A nanobody against a Bacillota acyl carrier protein

The surface that this nanobody covers on its target, an acyl carrier protein from Bacillota, consists of a helix and the loops on either side. The helix offers small and branched hydrophobic side chains, with acidic residues at one end, and the loops add aromatic rings and exposed backbone.

The target sequence is MVLNKVIYLLAEILGVDNEDINEKTEFTEEYGISSIDVAKLIIAVEEEFNIVIHDDKAAFFRSVGDMVDYIRDYYI

The starting nanobody is DVQLQASGGGSVQAGGSLRLSCVASQNIFELVIAGWYRQVPGSQRERVALISDDRVSYAGSVEGRFTISRDNAKNSIYLQMNNLKPEDSAVYYCRAVVYGSYWGQGTQVTVSS

Modelled complex:
Amino acid sequence: MVLNKVIYLLAEILGVDNEDINEKTEFTEEYGISSIDVAKLIIAVEEEFNIVIHDDKAAFFRSVGDMVDYIRDYYI
Amino acid sequence: DVQLQASGGGSVQAGGSLRLSCVASQNIFELVIAGWYRQVPGSQRERVALISDDRVSYAGSVEGRFTISRDNAKNSIYLQMNNLKPEDSAVYYCRAVVYGSYWGQGTQVTVSS
């Protein structure tokens, strides 16, 4: 559920198919994902899940999986 | 390591104006989404205004009264707040969104009726 929603949001930002993204997709320019793309994703995720990311370590999101793990831990 | 310092808060009467400033320790605002959030005790932070290279957005409750701006030469963003209302009273936090977020320490705004 969380993973699928994050994939959908990132795919819209990048203009790619959902199948092109998975939890191992890394936030790197080599894979066509810029820092502004990640910033847009963070804002979209906050709207989708009605949260605000306060954690200073959020600057360490390296992959889709890292972000999904953070969102799941937020609700616990 | 980036630090954001927010300032410009204070007490004003309803209808008054304040200008908030947020200065970054590094040149960070040029290539990020930046903005202002506010929080009253017992509530989560709410989005007030965002600015990026090509777009500015506002919460509906402040649209027409607040203006966000950016000065990359001074590593700063600003929030001009006009026609302030008591419901605008909150701690205001500046933010820079990158691979995560940097937050300012907050500045108190108090609007008296």

All structures and outcomes here are predictions, and none rests on a binding measurement. Residues are numbered sequentially along each chain, not by an antibody scheme. Each round makes one or more swaps in the template, the best nanobody so far.

The first round puts tyrosine in place of Leu31 and valine in place of Ile33, both in CDR1. Leu31 grazes the target's Ser35 and Ile36, while Ile33 rests on its Ile36, Ala39 and Lys40. The variant underperforms in silico and has no reliable placement. Valine may cover less of the helix, but the two effects cannot be separated.

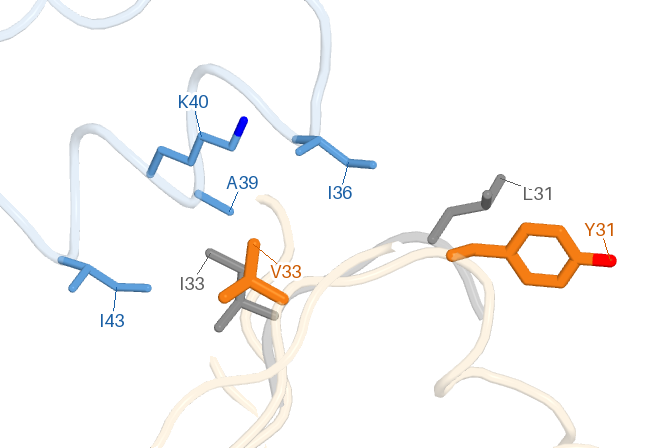
Tyrosine at 31 and valine at 33 near target Ile36, Ala39, Lys40 and Ile43, with old side chains gray, new ones orange and target residues blue. In every panel, a dashed line is a polar contact in that particular model; the text counts only contacts that most of the models share.

Next comes proline in place of Val98, a CDR3 residue whose backbone hydrogen-bonds to that of the target's Ala39. This design scores far below the template, and its position is uncertain. Proline lacks an amide hydrogen and restricts the backbone, so it probably distorts the loop.

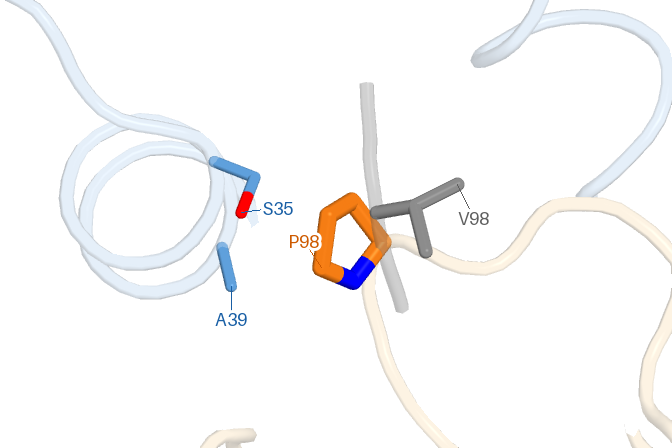
Proline in place of Val98, near target Ser35 and Ala39.

Isoleucine in place of Gly100 adds a side chain where CDR3 brushes the target's Ile42 and Ala59. The result is a much poorer predicted binder with no dependable pose. There may be little room here, or the loop may need glycine's backbone freedom.

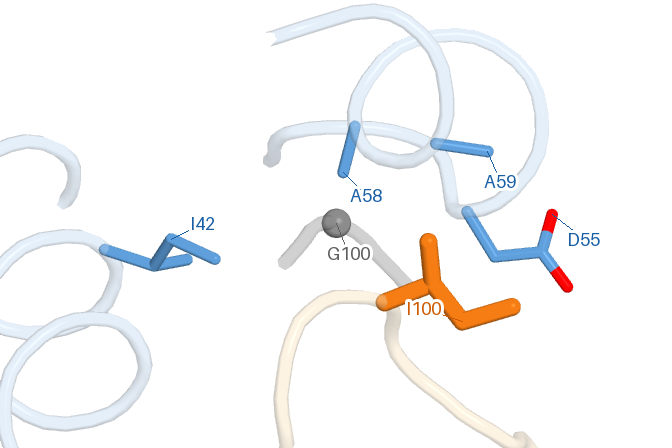
Isoleucine in place of Gly100, near target Ile42, Asp55, Ala58 and Ala59.

Serine in place of Glu30 removes a charge from a CDR1 position with no consistent target contact. The design scores level with the template, which is kept. Serine also stays clear of the target, and added packing elsewhere, on the target's Ile43, Ile51 and Val52, brings no evident gain.

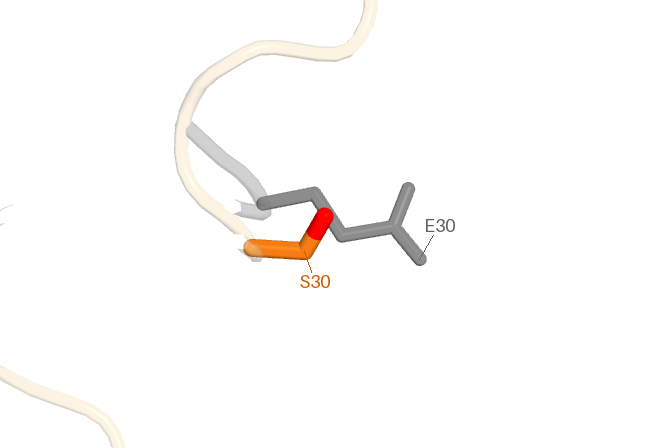
Serine in place of Glu30, with no target residue close enough to draw.

Valine in place of Leu31 is paired with methionine in place of Gly100, both sites of light contact. Together they underperform heavily in silico, leaving the complex ill defined. The earlier isoleucine result makes the loss of glycine the likelier cause, though valine may contribute.

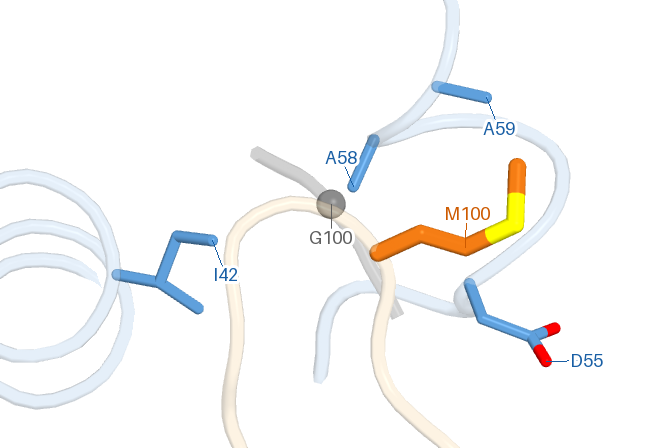
Methionine in place of Gly100, near target Ile42, Asp55, Ala58 and Ala59.

Another pair is leucine in place of the binder's Ile33, which lies on the target helix, and serine in place of Gly100, near the target's Ile42 and Ala59. The variant falls far below the template in score and finds no settled position. Both swaps are modest, and either could be responsible.

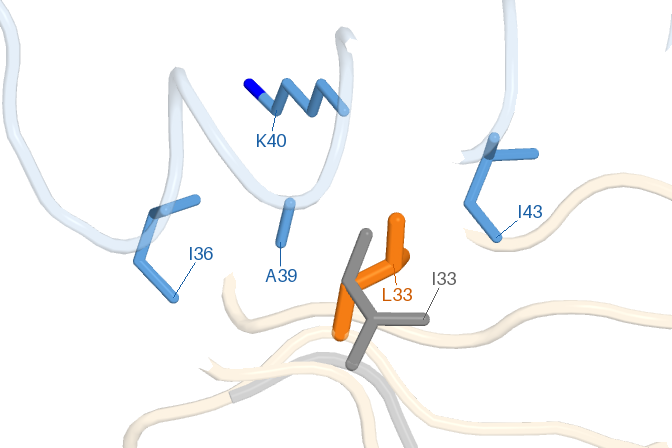
Leucine in place of binder Ile33, near target Ile36, Ala39, Lys40 and Ile43.

Leucine in place of the binder's Ile33 is then tried alone, against the same target Ile36, Ala39 and Lys40. It too gives a much poorer predicted binder without a trustworthy pose. Leucine matches isoleucine in size but branches farther from the backbone, so shape probably matters here. This swap could explain the previous result without any harm from serine.

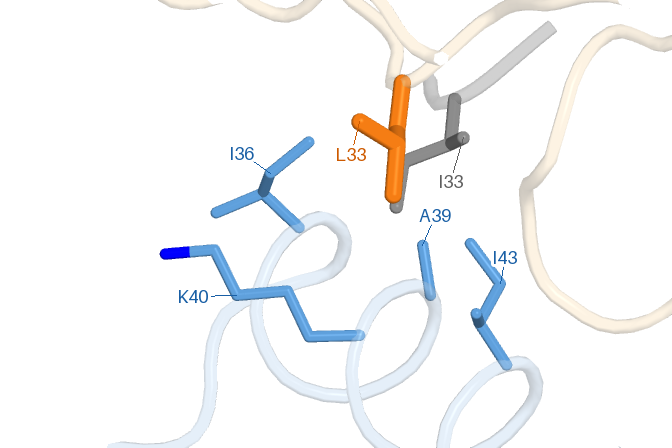
The lone leucine at binder position 33, beside target Ile36, Ala39, Lys40 and Ile43.

Alanine in place of Val32 trims a CDR1 residue that only skims the target's Ile36. This design outperforms the template in silico and replaces it. Alanine's contact is just as slight, but elsewhere the binder's Tyr37 and Gln44 meet the target's Val52 and Ile51, and its Arg95 hydrogen-bonds to the backbone of target Ile53. The binder's Ile33 loses contact with target Ile36. The smaller side chain may let the nanobody settle differently.

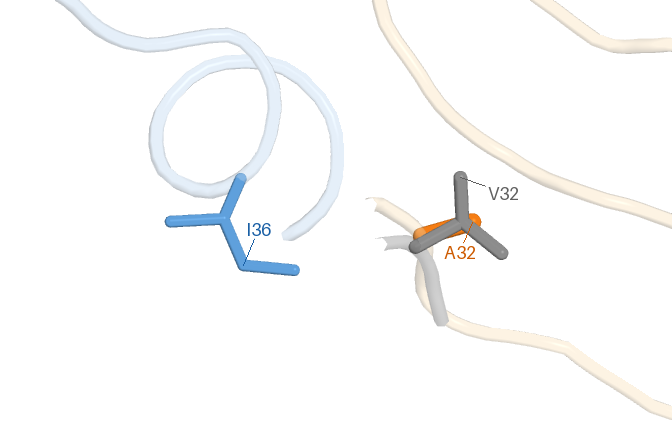
Alanine in place of Val32, beside target Ile36.

The following round combines tyrosine in place of the binder's Ile33, now on target Ala39, Lys40 and Ile43, with asparagine in place of Tyr102, which lies against target Phe60. The pair scores far below the template and cannot be placed with confidence. Crowding at the helix and loss of an aromatic contact are both plausible causes.

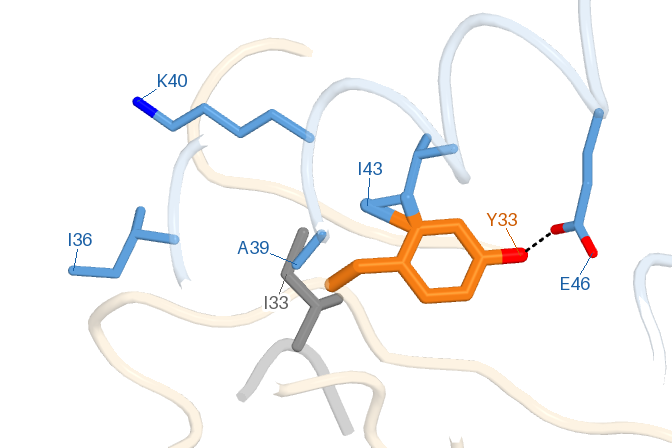
Tyrosine in place of binder Ile33, near target Ile36, Ala39, Lys40, Ile43 and Glu46.

Aspartate in place of Ser101 brings a charge to a CDR3 site lightly touching the target's Ile53, Ala59 and Phe60. In silico it underperforms badly, with no clear binding position. A carboxylate is probably costly to shield from water among these nonpolar groups.

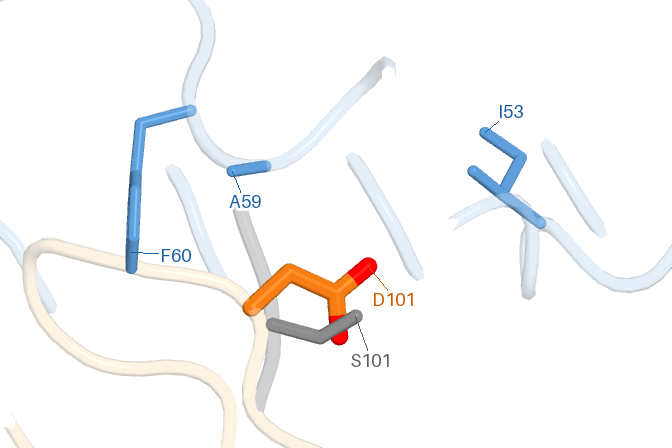
Aspartate in place of Ser101, laid onto the template's pose near target Ile53, Ala59 and Phe60.

Isoleucine in place of Tyr99 alters a CDR3 residue that lies against the target's Phe27, Ser34, Ser35, Val38 and Phe60 and hydrogen-bonds to the backbones of its Ser35 and Phe61. The variant is a far poorer predicted binder, its pose unresolved. A short branched chain presumably cannot span the surface that the ring covers.

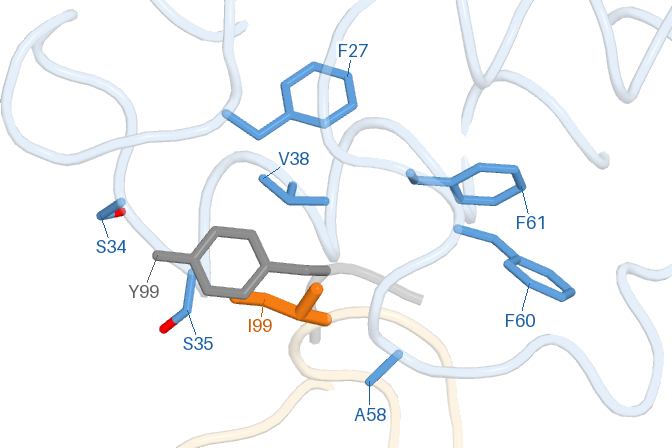
Isoleucine in place of Tyr99, among target Phe27, Ser34, Ser35, Val38, Phe60 and Phe61.

Isoleucine in place of Val98 lengthens a residue that now touches the target's Phe60 besides its backbone bond to target Ala39. The score is essentially unchanged, and valine stays. The backbone bond survives while the Phe60 contact goes, suggesting some tolerance for this side chain.

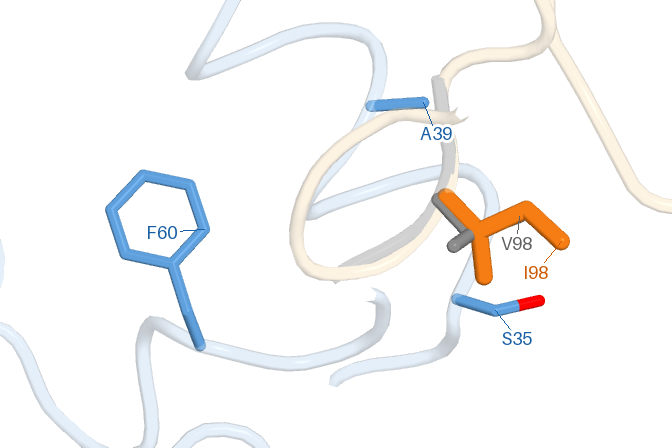
Isoleucine in place of Val98, near target Ser35, Ala39 and Phe60.

Leucine in place of that same Val98 comes with asparagine in place of Arg95, which forms a salt bridge with the target's Glu46 and bonds to its Ile53 backbone. This combination scores far below the template and has no stable placement. Asparagine is short and uncharged, so the lost salt bridge is a likely cause, though leucine is not tested alone.

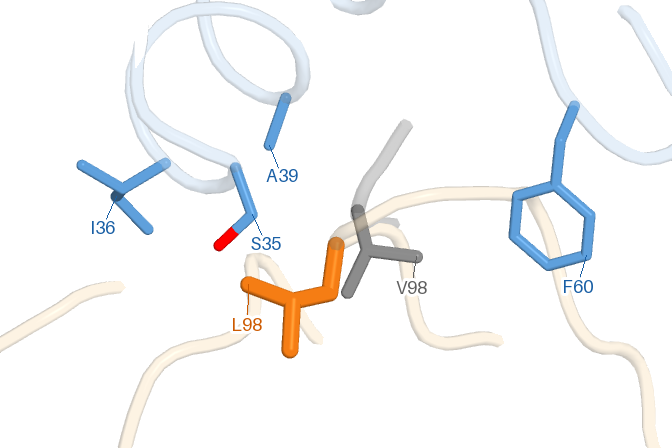
Leucine in place of Val98, laid onto the template's pose near target Ser35, Ile36, Ala39 and Phe60.

Tyrosine in place of Val98 and tryptophan in place of Tyr99 enlarge the neighbors that contact the target's Ala39 and the patch around its Phe27 and Phe60. The design is a better predicted binder and becomes the template. Tyr98 lies on target Ser35, and Trp99 keeps the old ring's packing partners while reaching target Thr28 and Glu29. The earlier hydrogen bonds at both positions disappear, as does the binder's Arg47 contact with target Ile43. Broader aromatic coverage may compensate, but the gain belongs to the pair.

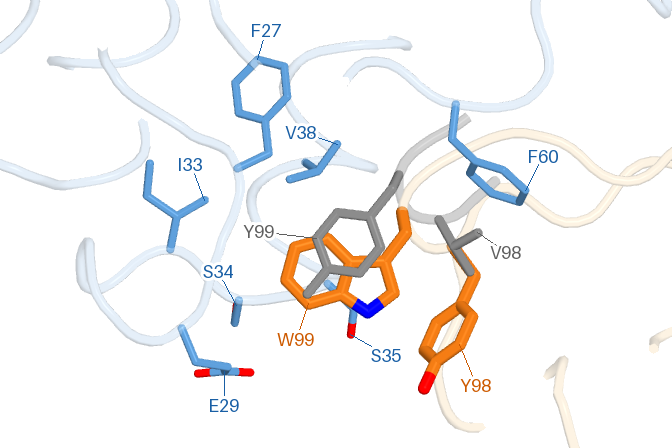
Tyrosine at 98 and tryptophan at 99, near target Phe27, Glu29, Ser35, Val38 and Phe60.

Leucine in place of Val97 extends a CDR3 side chain seated on the target's Ala39 and Ile42. It scores above the template and is carried forward. Leucine keeps both contacts and reaches target Ile43, which the binder's Ile33 gives up, while Trp99 gains the target's own Ile33. The longer chain seems to fill the nonpolar helix face more completely.

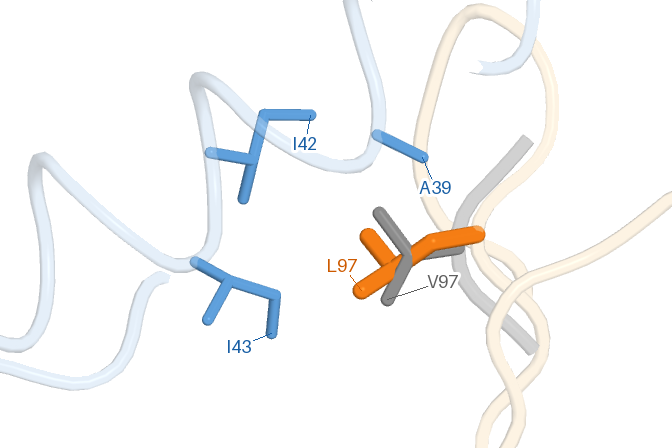
Leucine in place of Val97, against target Ala39, Ile42 and Ile43.

Tyrosine in place of Ser101 changes a residue now joined backbone to backbone with the target's Ala59. The variant underperforms by a wide margin in silico. The ring contacts target Ile53, Asp55 and Ala59, and a bond to the Asp55 backbone replaces the one to Ala59. Despite the added contacts, its bulk may push the loop out of register.

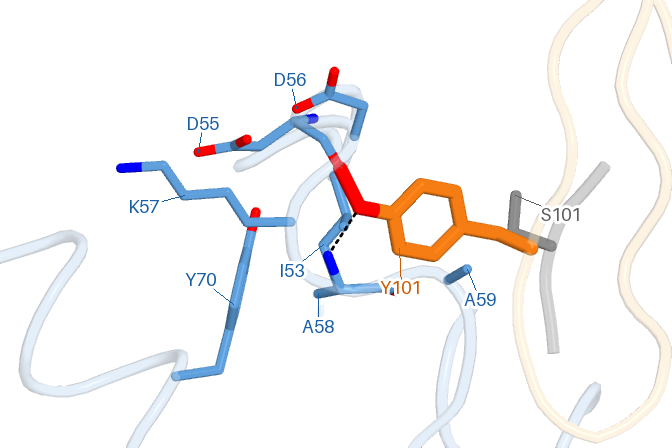
Tyrosine in place of Ser101, near target Ile53, Asp55, Ala59 and Tyr70.

Phenylalanine in place of Leu31 puts a ring where CDR1 just brushes the target's Ile36. It scores on a par with the template, so leucine remains. The ring only grazes target Ser35 and Ile36, as suits a peripheral position.

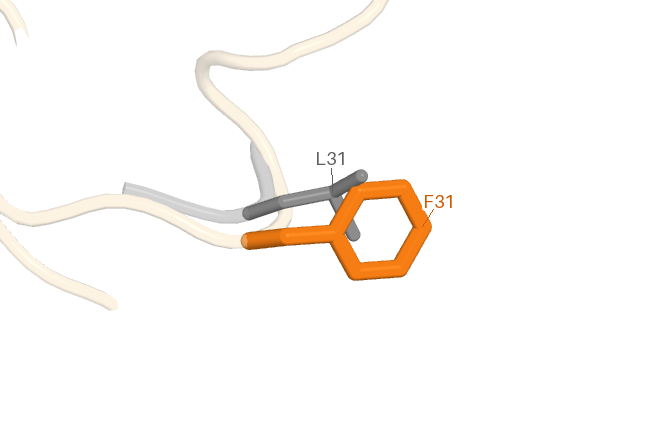
Phenylalanine in place of Leu31, with no target residue close enough to draw.

Aspartate in place of Leu97 sets a charge against the target's Ala39, Ile42 and Ile43. A far poorer predicted binder results, with no credible pose. Aspartate resembles leucine in outline, so the likely fault is its charge on a nonpolar surface.

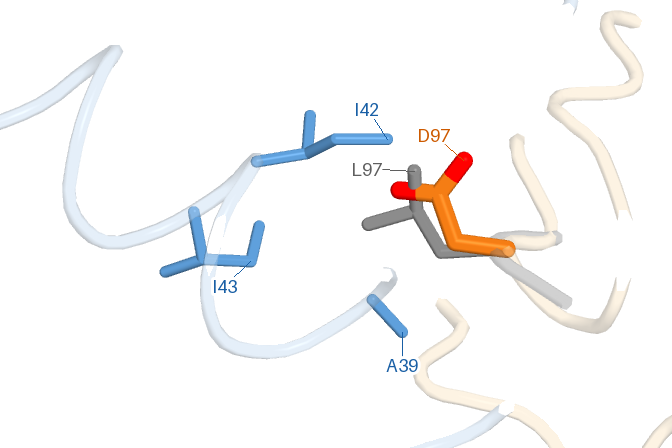
Aspartate in place of Leu97, laid onto the template's pose near target Ala39, Ile42 and Ile43.

Leucine in place of Phe29, which has no regular target contact, accompanies isoleucine in place of Tyr102, which rests on target Phe60. The pair scores below the template. Leu29 stays away from the target, Ile102 still meets Phe60, and the binder's Trp103 gains target Ile53, so the contacts do not explain the decline.

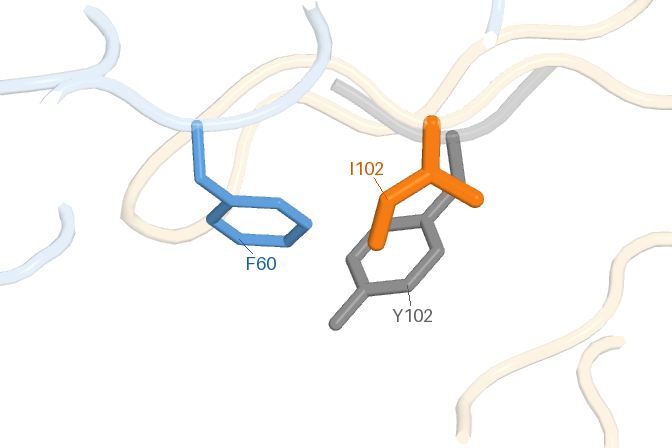
Isoleucine in place of Tyr102, beside target Phe60.

The best design carries Ala32, Leu97, Tyr98 and Trp99. It scores far above the starting nanobody, and its predicted interface is confident.

Its sequence is DVQLQASGGGSVQAGGSLRLSCVASQNIFELAIAGWYRQVPGSQRERVALISDDRVSYAGSVEGRFTISRDNAKNSIYLQMNNLKPEDSAVYYCRALYWGSYWGQGTQVTVSS

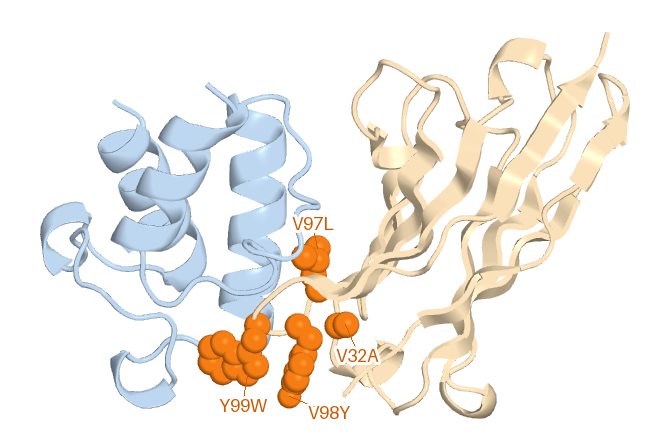
The final complex, with the target pale blue, the nanobody pale orange and side chains that differ from the start as orange spheres.

The predictions favor a binder that covers the target's Ala39, Ile42 and Ile43 with well-fitted aliphatic side chains, leucine at 97 and isoleucine at 33. They favor a large aromatic at 99 over the target's Phe27, Val38 and Phe60, best as tryptophan paired with tyrosine at 98. Small residues suit the binder's positions 32, 100 and 101, while 30 and 31 appear more tolerant.

The best model also pairs the binder's Arg95 and Arg47 with target Glu46 and Glu47, its Tyr102 with target Phe60, and its Trp103 with target Val52 and His54, although no swap isolates these contacts. The changes the predictions disfavor are negative charge at 97 or 101, bulk at 100 or 101, proline at 98, a smaller aliphatic residue at 99, and even the shift from isoleucine to leucine at 33.